Antibody Fv variants against an EndoU domain-containing protein

The target is an EndoU domain-containing protein from Pseudomonadota: MGHEGKARIGKITNAPNQHGVYTAKVEVFDKSSGTWVAKGRDSSFFPDSWNRQKVMSEIRGAYNNGTVSSDGKWSGISPSGVKIEGWLDKTGNINTAYPIHE

The starting Fv, numbered sequentially along each of its VH and VL chains, is: VH: EVQLVQSGAEVKKPGSSVKVSCKASGYTFKYANIHWVRQAPGQGLEWIGEIIPRYDRTKYNQKFKDRATLTVDKSTSTAYMELSSLRSEDTAVYYCARPKERSFAIDFDVWGQGTLVTVSS VL: DIQMTQSPSSVSASVGDRVTITCKASQSVSNLLAWYQQKPGKSPKLLIYKANNLQSGVPSRFSDSGSGTDFTLTISSLQPEDFATYFCQQSFRLPVTFGGGTKVEIK

Predicted complex (target, then binder):
């Protein structure tokens, strides 16, 4: 009933590492079948103990100490030691950020 | 052919500033990602900072943050490194360098010829 | 800052010798390690990038092994043109840092 357009974390594919980063299948509700179905490739997740404010500060920290390619790919290490990668948009703002399970 | 050509050697007094130029050729400057590295005589290499004009990004080694300024003149495809409040320990060869393109790894595949800056009284 | 420690600081070797140079990072740098050769009065020259990738135009006698914190540059059969100083460098996090260098001298 409240599942349309919702996503949930499905099967854990890599357990949380020493930082709490894990990977899992993302599932979306398929209204036609009435079931949750796995989408594409695994997704990586920041530690569940991090609130939104912590996630954002760690992303900013990783970017500030990280490196950037000529085509806008960036990579860095957060203050907590988490490797984070992503892409910049055309104006140089962070467009995407995701943790790397190491 | 990708080239980085630097300005000539300089002799400076303590407390003054120096501005080293690095002219790029042989590639599209909109993808410029220029780093500055120095080497004191007989010593190892020390990273000063990076400038990426496309993304309005400039980052400094904290050691130099208050004294170094990196800029770019896009119309002449020239990068500049200015170091102020010079001391004798700033005597070094200053290099500009470019990392390999399309990688966030910093693997310097092109280097300028180096600019000797000598700071003496 | 990630500290890069090279050893030895210098080595004397004969043509044909196998030479190894070690580089240790104070924390993991994954595979984001490069090696440079520098001859007197010249700019550094990239030899190896991302740990195990040989730069175009570099002879196959140069190789790297290792990952994380411990890396080794090997020259399998030293040639007269290999007289130089060698530096490792990490780019896992800013600031970029270099090893102190290893001077290779031909006996």
């Amino acid at each position: 009933m409240g599942h349309e357009g919702k996503a949930r974390i499905g099967k854990i594919t890599n357990a949380p590492n020493q930082h709490g980063v894990y990977t899992a299948k993302v599932e979306v509700f398929d209204k036609s079948s009435g079931t949750w179905v796995a989408k594409g490739r695994d997704s990586s997740f920041f530690p569940d103990s991090w609130n939104r404010q912590k996630v954002m500060s760690e992303i900013r920290g990783a970017y500030n100490n990280g490196t950037v390619s000529s085509d806008g790919k960036w990579s860095g290490i957060s203050p907590s030691g988490v490797k984070i990668e992503g892409w910049l948009d055309k104006t140089g703002n962070i467009n995407t950020a995701y943790p790397i399970h190491e | 052919e990708v080239q980085l050509v630097q300005s000539g050697a300089e002799v400076k007094k303590p407390g003054s500033s120096v501005k080293v130029s690095c002219k790029a050729s042989g590639y599209t400057f909109k993808y410029a990602n220029i780093h500055w590295v120095r080497q004191a005589p007989g010593q190892g290499l020390e990273w000063i900072g990076e400038i990426i004009p496309r993304y309005d990004r400039t980052k400094y080694n904290q050691k130099f943050k208050d004294r170094a300024t990196l800029t770019v003149d896009k119309s002449t495809s020239t990068a500049y490194m200015e170091l102020s409040s010079l001391r004798s320990e700033d005597t070094a060869v200053y290099y500009c360098a470019r990392p390999k393109e399309r990688s966030f790894a910093i693997d310097f595949d092109v280097w300028g010829q180096g600019t000797l800056v000598t700071v003496s009284s | 800052d990630i500290q890069m420690t090279q050893s030895p600081s210098s080595v004397s070797a004969s043509v044909g010798d196998r030479v190894t140079i070690t580089c240790k990072a104070s924390q993991s740098v994954s595979n984001l390690l490069a090696w440079y050769q520098q001859k007197p009065g010249k700019s550094p020259k990239l030899l190896i990038y991302k740990a195990n990738n040989l730069q175009s135009g570099v002879p196959s006698r140069f190789s790297d092994s290792g990952s994380g914190t411990d890396f080794t540059l090997t020259i399998s059969s030293l040639q007269p043109e290999d007289f130089a100083t060698y530096f490792c460098q990490q780019s896992f996090r800013l600031p970029v840092t270099f090893g102190g260098g290893t001077k290779v001298e031909i006996k």

All structures and outcomes given here are computed predictions, plausible but not confirmed by measurement.

The first trial makes VH p.Lys30Thr + VH p.Arg54Lys, and predicted binding is improved. Neither site makes much contact. In CDR-H1, Thr30 grazes target Ser70 where lysine has no lasting partner, and in CDR-H2, Lys54 brushes target Ser70 and Asp71 where arginine brushes only Ser70. Nearby, the VH Tyr31 backbone gains a hydrogen bond to target Ser70, VH Tyr55 trades a bond to target Gly72 for packing against Lys90, and VH Arg57 leaves target Gly66 and Val68 for the Thr91 backbone. The benefit may come from this resettling of the loops. The variant becomes the current lead.

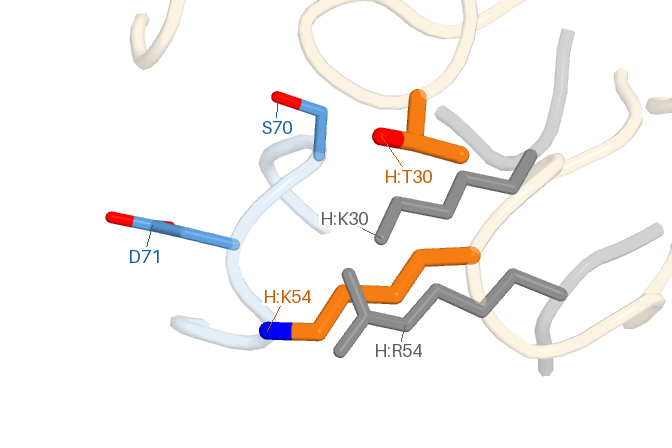
VH p.Lys30Thr + VH p.Arg54Lys near target Ser70 and Asp71, with old side chains gray, new ones orange and target residues blue. These views use one predicted model apiece and draw its polar contacts as dashes; the discussion ignores those that don't recur across predictions.

With VL p.Ser91Asn, in CDR-L3, predicted binding is essentially unchanged. Serine only skims target Thr67 and asparagine finds no steady partner, so the contact appears dispensable. The mutation is not kept.

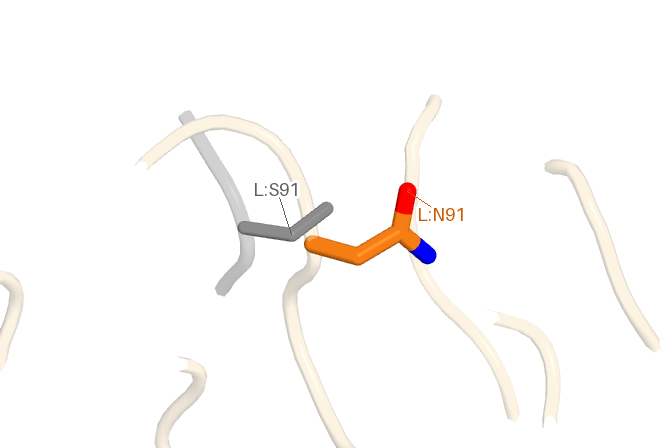
VL p.Ser91Asn, with no target residue close enough to draw.

VH p.Ile106Ala + VL p.Phe92Leu also leaves predicted binding about the same. Alanine in CDR-H3 gives up the packing of isoleucine against target Thr67, while leucine in CDR-L3 takes over the nonpolar contact of phenylalanine with target Ile77. VL Arg93 loses its packing against target Asn65. These losses seem tolerable in this combination, and the current lead stands.

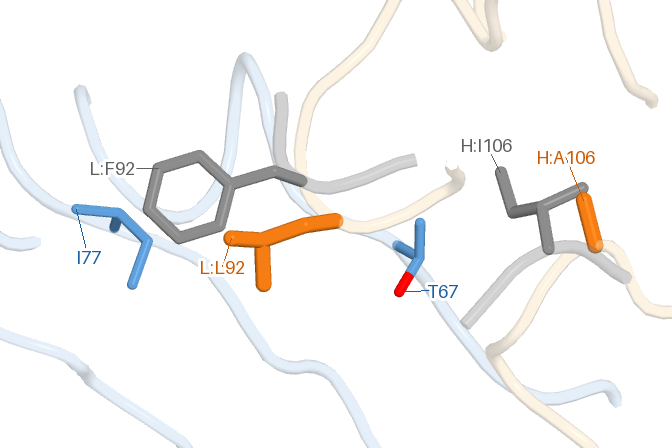
VH p.Ile106Ala + VL p.Phe92Leu with target Thr67 and Ile77.

VH p.Asn33Asp + VL p.Leu94Phe is predicted to impair binding severely, and the Fv can no longer be placed reliably on the target. In the current lead, Asn33 of CDR-H1 hydrogen-bonds to the target Val68 backbone. Leu94 of CDR-L3 lies against target Asn65 and Gly66 and shares a main-chain hydrogen bond with Asn65. Aspartate lacks the amide's hydrogen-bond donor, and phenylalanine may be too bulky, so either could be responsible.

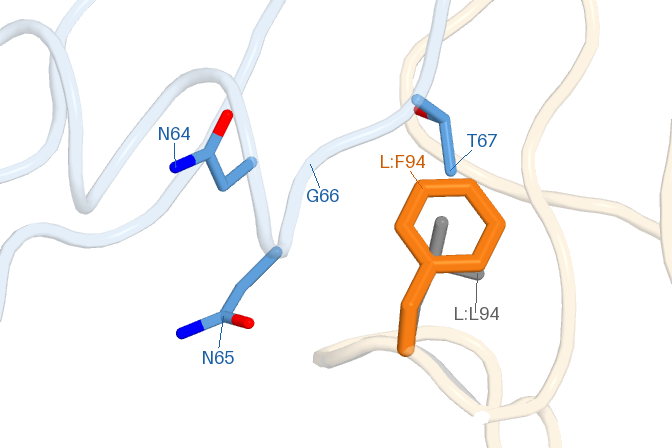
VL p.Leu94Phe, laid onto the earlier pose, with target Asn64, Asn65, Gly66 and Thr67.

The variant VH p.Arg57Phe + VH p.Arg102Ser is predicted to bind far worse, with no dependable bound arrangement. Arg57 of CDR-H2 supplies a hydrogen bond to the target Thr91 backbone, and Arg102 of CDR-H3 forms a salt bridge with target Asp71. Phenylalanine cannot make the first interaction, nor serine the second, but the trial does not separate their costs.

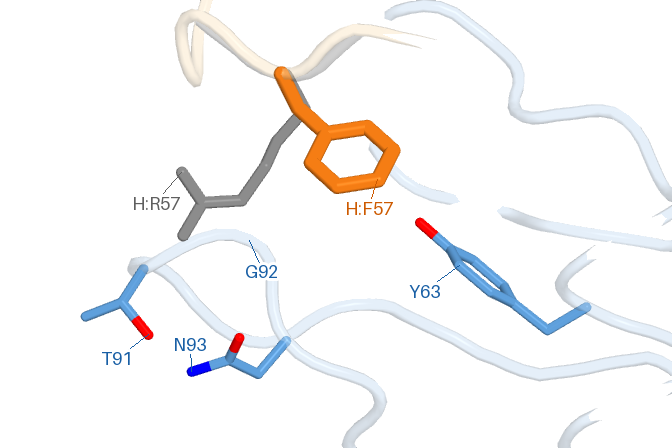
VH p.Arg57Phe, laid onto the earlier pose, with target Tyr63, Thr91, Gly92 and Asn93.

VH p.Arg57Val alone is predicted to improve binding. The hydrogen bond to target Thr91 gives way to packing against target Gly92. Glycine leaves its backbone exposed, and a short, branched side chain plausibly fits there with less loss of freedom than a flexible arginine. Since VH Arg57 is dispensable, the preceding result more likely reflects the phenylalanine ring, the loss of VH Arg102, or both. Valine joins the current lead.

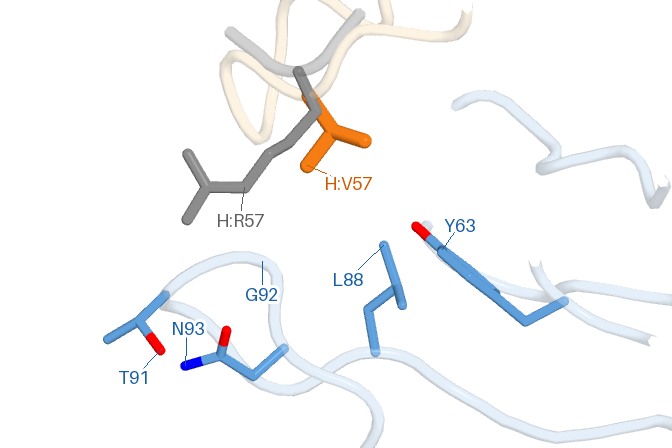
VH p.Arg57Val with target Tyr63, Leu88, Thr91, Gly92 and Asn93.

With VH p.Tyr55Gln + VH p.Val57His, predicted binding is greatly reduced and the complex becomes uncertain. Tyr55 of CDR-H2 hydrogen-bonds to the target Asp71 backbone and packs against target Asp71, Gly72, Leu88, Lys90 and Gly92, the last shared with VH Val57. Two more polar side chains may cover this patch poorly.

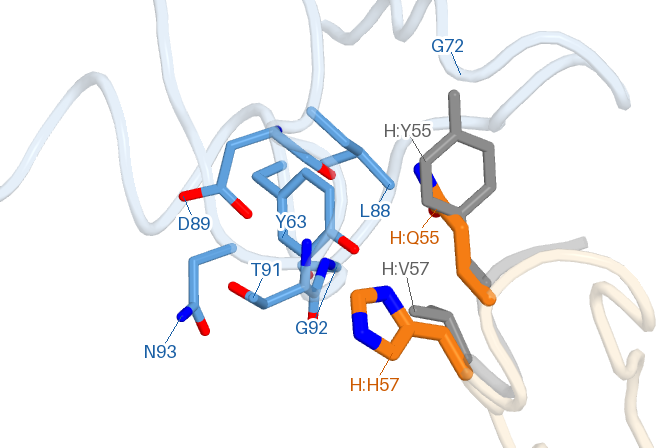
VH p.Tyr55Gln + VH p.Val57His, laid onto the earlier pose, near target Tyr63, Gly72, Leu88 and Gly92.

VL p.Phe92Leu + VL p.Arg93Asp reduces predicted binding. Packing by VL Phe92 on target Ile77 and by VL Arg93 on target Asn65 dwindles to glancing contact. The same leucine is tolerated in an earlier pairing, so suspicion falls on aspartate, which is shorter than arginine and opposite in charge, although it is not tested alone.

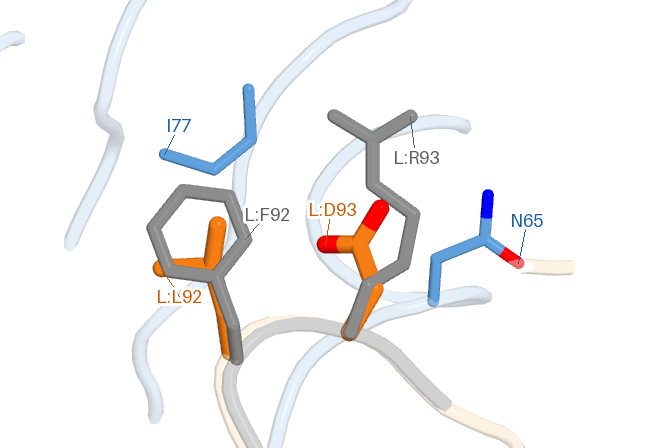
VL p.Phe92Leu + VL p.Arg93Asp with target Asn65 and Ile77.

The single mutation VH p.Tyr55Asp is predicted to impair binding greatly, leaving no trustworthy placement. It removes the ring that covers target Leu88 and its neighbors and would put a negative charge near target Asp71. Lost packing, repulsion and the cost of burying a carboxylate are all plausible causes.

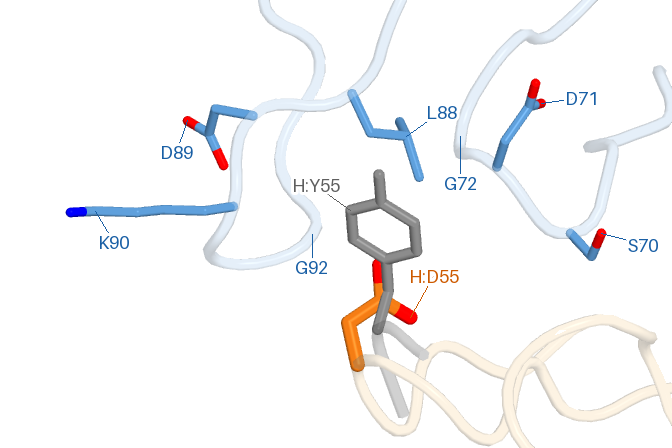
VH p.Tyr55Asp, laid onto the earlier pose, near target Asp71, Gly72, Leu88 and Lys90.

With VL p.Arg93Tyr, the Fv is predicted to bind far worse, and its position on the target is unresolved. The arginine's modest packing against target Asn65 does not explain so large an effect. Its charge or flexibility may matter, which would also fit the aspartate result at this site.

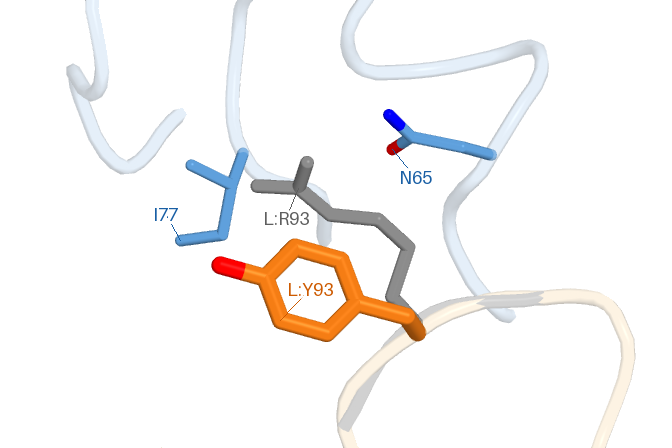
VL p.Arg93Tyr, laid onto the earlier pose, with target Asn65 and Ile77.

VH p.Thr30Lys restores the starting residue, and predicted binding is reduced. Both side chains merely graze target Ser70, but VH Tyr55 loses its packing against target Gly92. Threonine thus seems to help indirectly, perhaps by positioning the neighboring loop, and probably contributes to the gain in the first trial. It stays in the current lead.

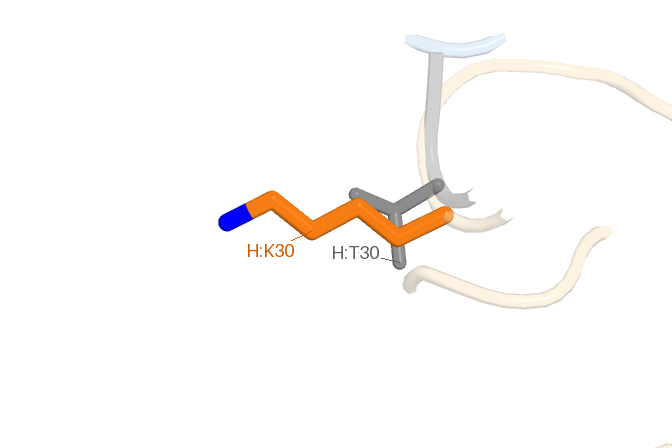
VH p.Thr30Lys, with no target residue close enough to draw.

VH p.Val57Lys + VL p.Leu94Ser is predicted to impair binding. Lysine keeps the contact with target Gly92, adds a hydrogen bond to its backbone and reaches target Tyr63, against which VH Lys59 no longer packs. Serine retains the main-chain bond and packing with target Asn65 but loses Gly66. The added bond apparently fails to offset the smaller VL side chain, competition between the two lysines, or both.

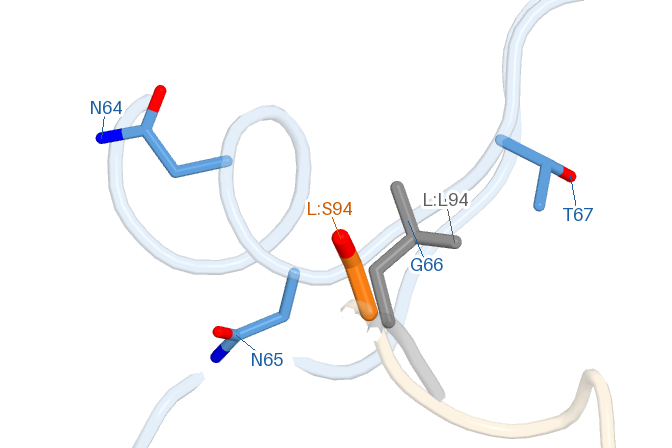
VL p.Leu94Ser with target Asn64, Asn65, Gly66 and Thr67.

For VH p.Asn33His + VH p.Phe104Thr, predicted binding falls sharply and no reliable complex emerges. In the current lead, VH Asn33 bonds to the target Val68 backbone and rests against target Ser70. Phe104 of CDR-H3 bonds through its backbone to target Thr67 and lies across the target strand of Lys73, Trp74 and Ser75. Histidine may not fit the asparagine's site, and threonine may be too short to cover the strand.

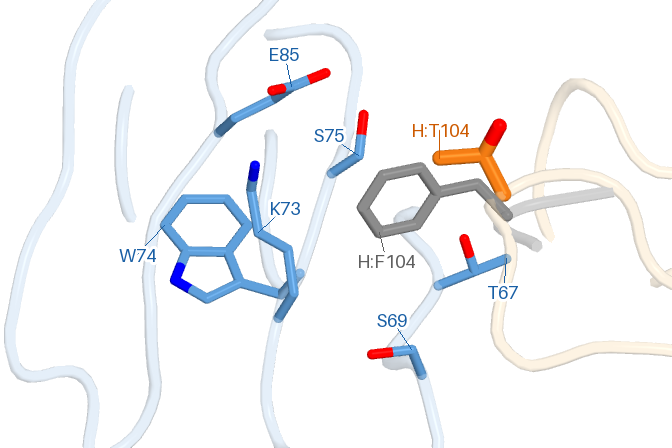
VH p.Phe104Thr, laid onto the earlier pose, near target Thr67, Lys73, Trp74 and Ser75.

VH p.Thr30Asn + VH p.Ile106Phe greatly reduces predicted binding, although the new residues still graze target Ser70 and pack against target Thr67, respectively. Elsewhere, VH Glu50, Lys54 and Tyr55 gain hydrogen bonds to target Thr67, Ser70 and Gly72, in that order. However, VH Tyr31 loses its bond to target Ser70, and VH Tyr55 stops packing against target Asp71 and Lys90. The loops may be shifting into a poorer fit, but the contacts do not account for the size of the loss.

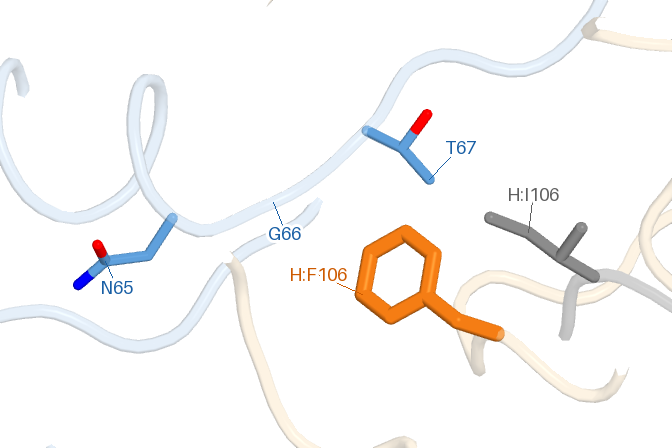
VH p.Ile106Phe with target Asn65, Gly66 and Thr67.

The variant VH p.Tyr55Leu + VH p.Lys59Leu is predicted to bind much worse, and cannot be placed with confidence. One leucine removes the tyrosine's hydrogen bond to target Asp71. The other replaces a CDR-H2 lysine that packs against target Tyr63 and bonds to the backbones of target Tyr63 and Gly66. This pair alone cannot show which loss matters.

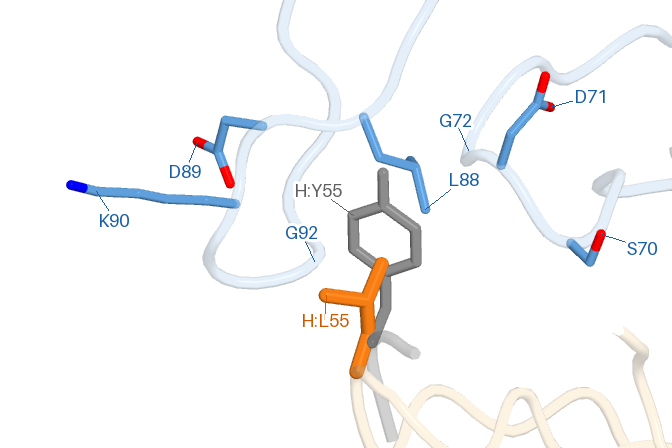
VH p.Tyr55Leu, laid onto the earlier pose, near target Asp71, Gly72, Leu88 and Lys90.

VH p.Lys59Thr by itself is predicted to impair binding severely, again with no settled complex. Target Tyr63 and Gly66 lie around the end of a helix, where exposed carbonyl groups suit a positively charged donor. Threonine is probably too short to reach them, and leucine has no side-chain donor, so losing the lysine could also explain the preceding trial.

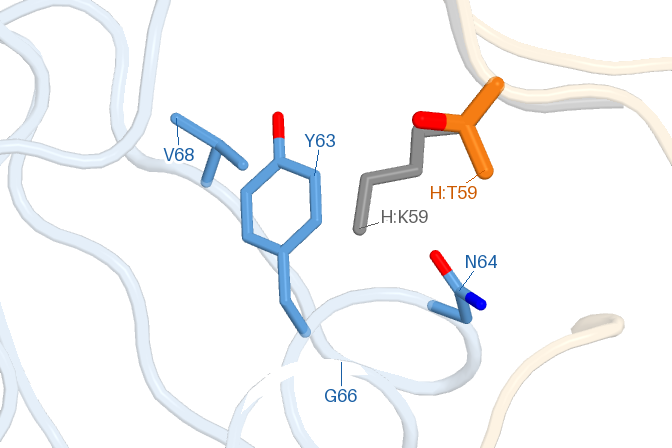
VH p.Lys59Thr, laid onto the earlier pose, with target Tyr63, Asn64, Gly66 and Val68.

With VH p.Asn33Lys + VL p.Phe92Met, predicted binding is greatly reduced and the new contacts cannot be determined. Methionine could plausibly keep a nonpolar contact with target Ile77, whereas lysine seems too long to reproduce the asparagine's bond to target Val68. Every replacement of VH Asn33 fares badly, though always alongside another mutation.

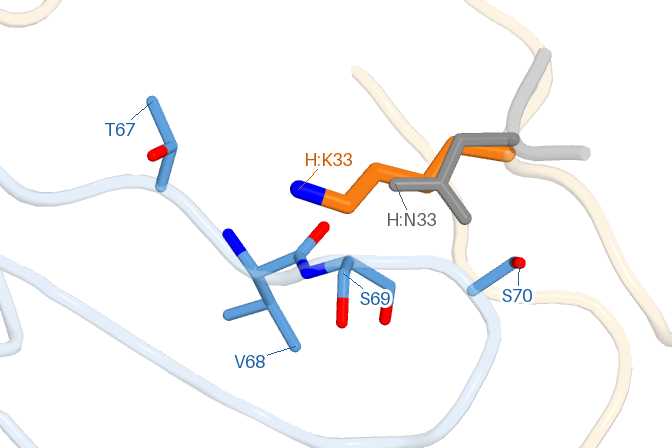
VH p.Asn33Lys, laid onto the earlier pose, with target Thr67, Val68, Ser69 and Ser70.

VH p.Tyr55Leu + VH p.Phe104Leu is predicted to improve binding, and both mutations are kept. VH Leu55 gives up the bond to target Asp71 and some packing, but still lies against target Leu88 and Lys90. VH Leu104 retains the backbone bond to target Thr67 and the contacts with target Lys73, Trp74 and Ser75, while adding Val68 and Ser69. VH Ile52 gains packing against target Ser70. The smaller side chains may let the loops sit closer, though neither can be credited separately. Tolerance of VH Leu55 here further implicates the loss of VH Lys59 in the earlier pairing.

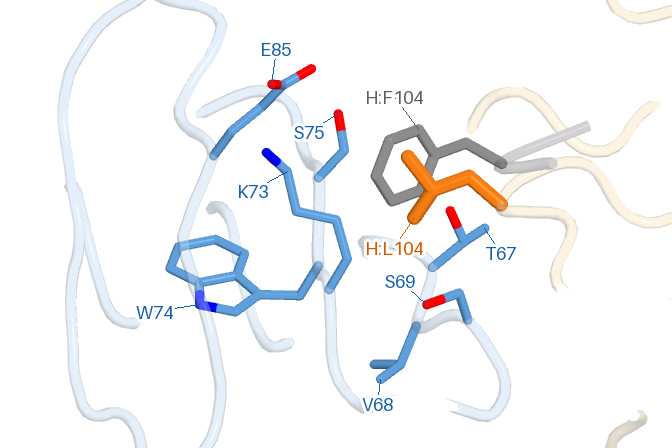
VH p.Phe104Leu near target Thr67, Val68, Ser69, Lys73, Trp74 and Ser75.

This variant is the best of the series and is predicted to bind far better than the starting Fv. It carries p.Lys30Thr + p.Arg54Lys + p.Tyr55Leu + p.Arg57Val + p.Phe104Leu, all in VH.

Its sequence is: VH: EVQLVQSGAEVKKPGSSVKVSCKASGYTFTYANIHWVRQAPGQGLEWIGEIIPKLDVTKYNQKFKDRATLTVDKSTSTAYMELSSLRSEDTAVYYCARPKERSLAIDFDVWGQGTLVTVSS VL: DIQMTQSPSSVSASVGDRVTITCKASQSVSNLLAWYQQKPGKSPKLLIYKANNLQSGVPSRFSDSGSGTDFTLTISSLQPEDFATYFCQQSFRLPVTFGGGTKVEIK

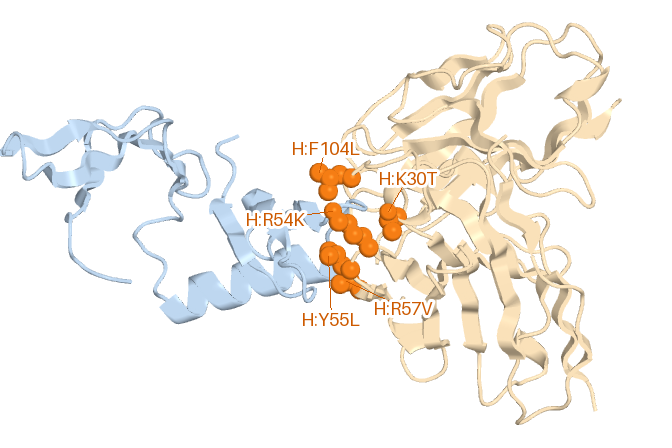
The final complex, with the target pale blue, the Fv pale orange and side chains that differ from the start as orange spheres.

Against this target, the predictions favor a few well-placed hydrogen bonds to the target backbone, surrounded by compact nonpolar packing. The bonds call for a long, positive donor at VH Lys59, facing target Tyr63 and Gly66, and probably a small amide at VH Asn33, facing target Val68. The favored packing comes from VH Leu104 across the target strands, VH Leu55 on target Leu88 and Lys90, VH Val57 on target Gly92, and VL Leu94 on target Asn65 and Gly66. VH Thr30 and VL Arg93 are worth keeping despite their sparse contacts, while VL positions 91 and 92 appear more forgiving.

The predictions disfavor aspartate at VH 55, lysine at VH 30, and loss of VH Lys59 or VL Arg93. Less certainly, because the evidence comes from pairs, they caution against replacing VH Asn33 or Arg102, against polar side chains such as glutamine at VH 55 or threonine at VH 104, and against rings at VH 57, VH 106 or VL 94. Extra hydrogen bonds do not by themselves improve predicted binding when existing packing is lost.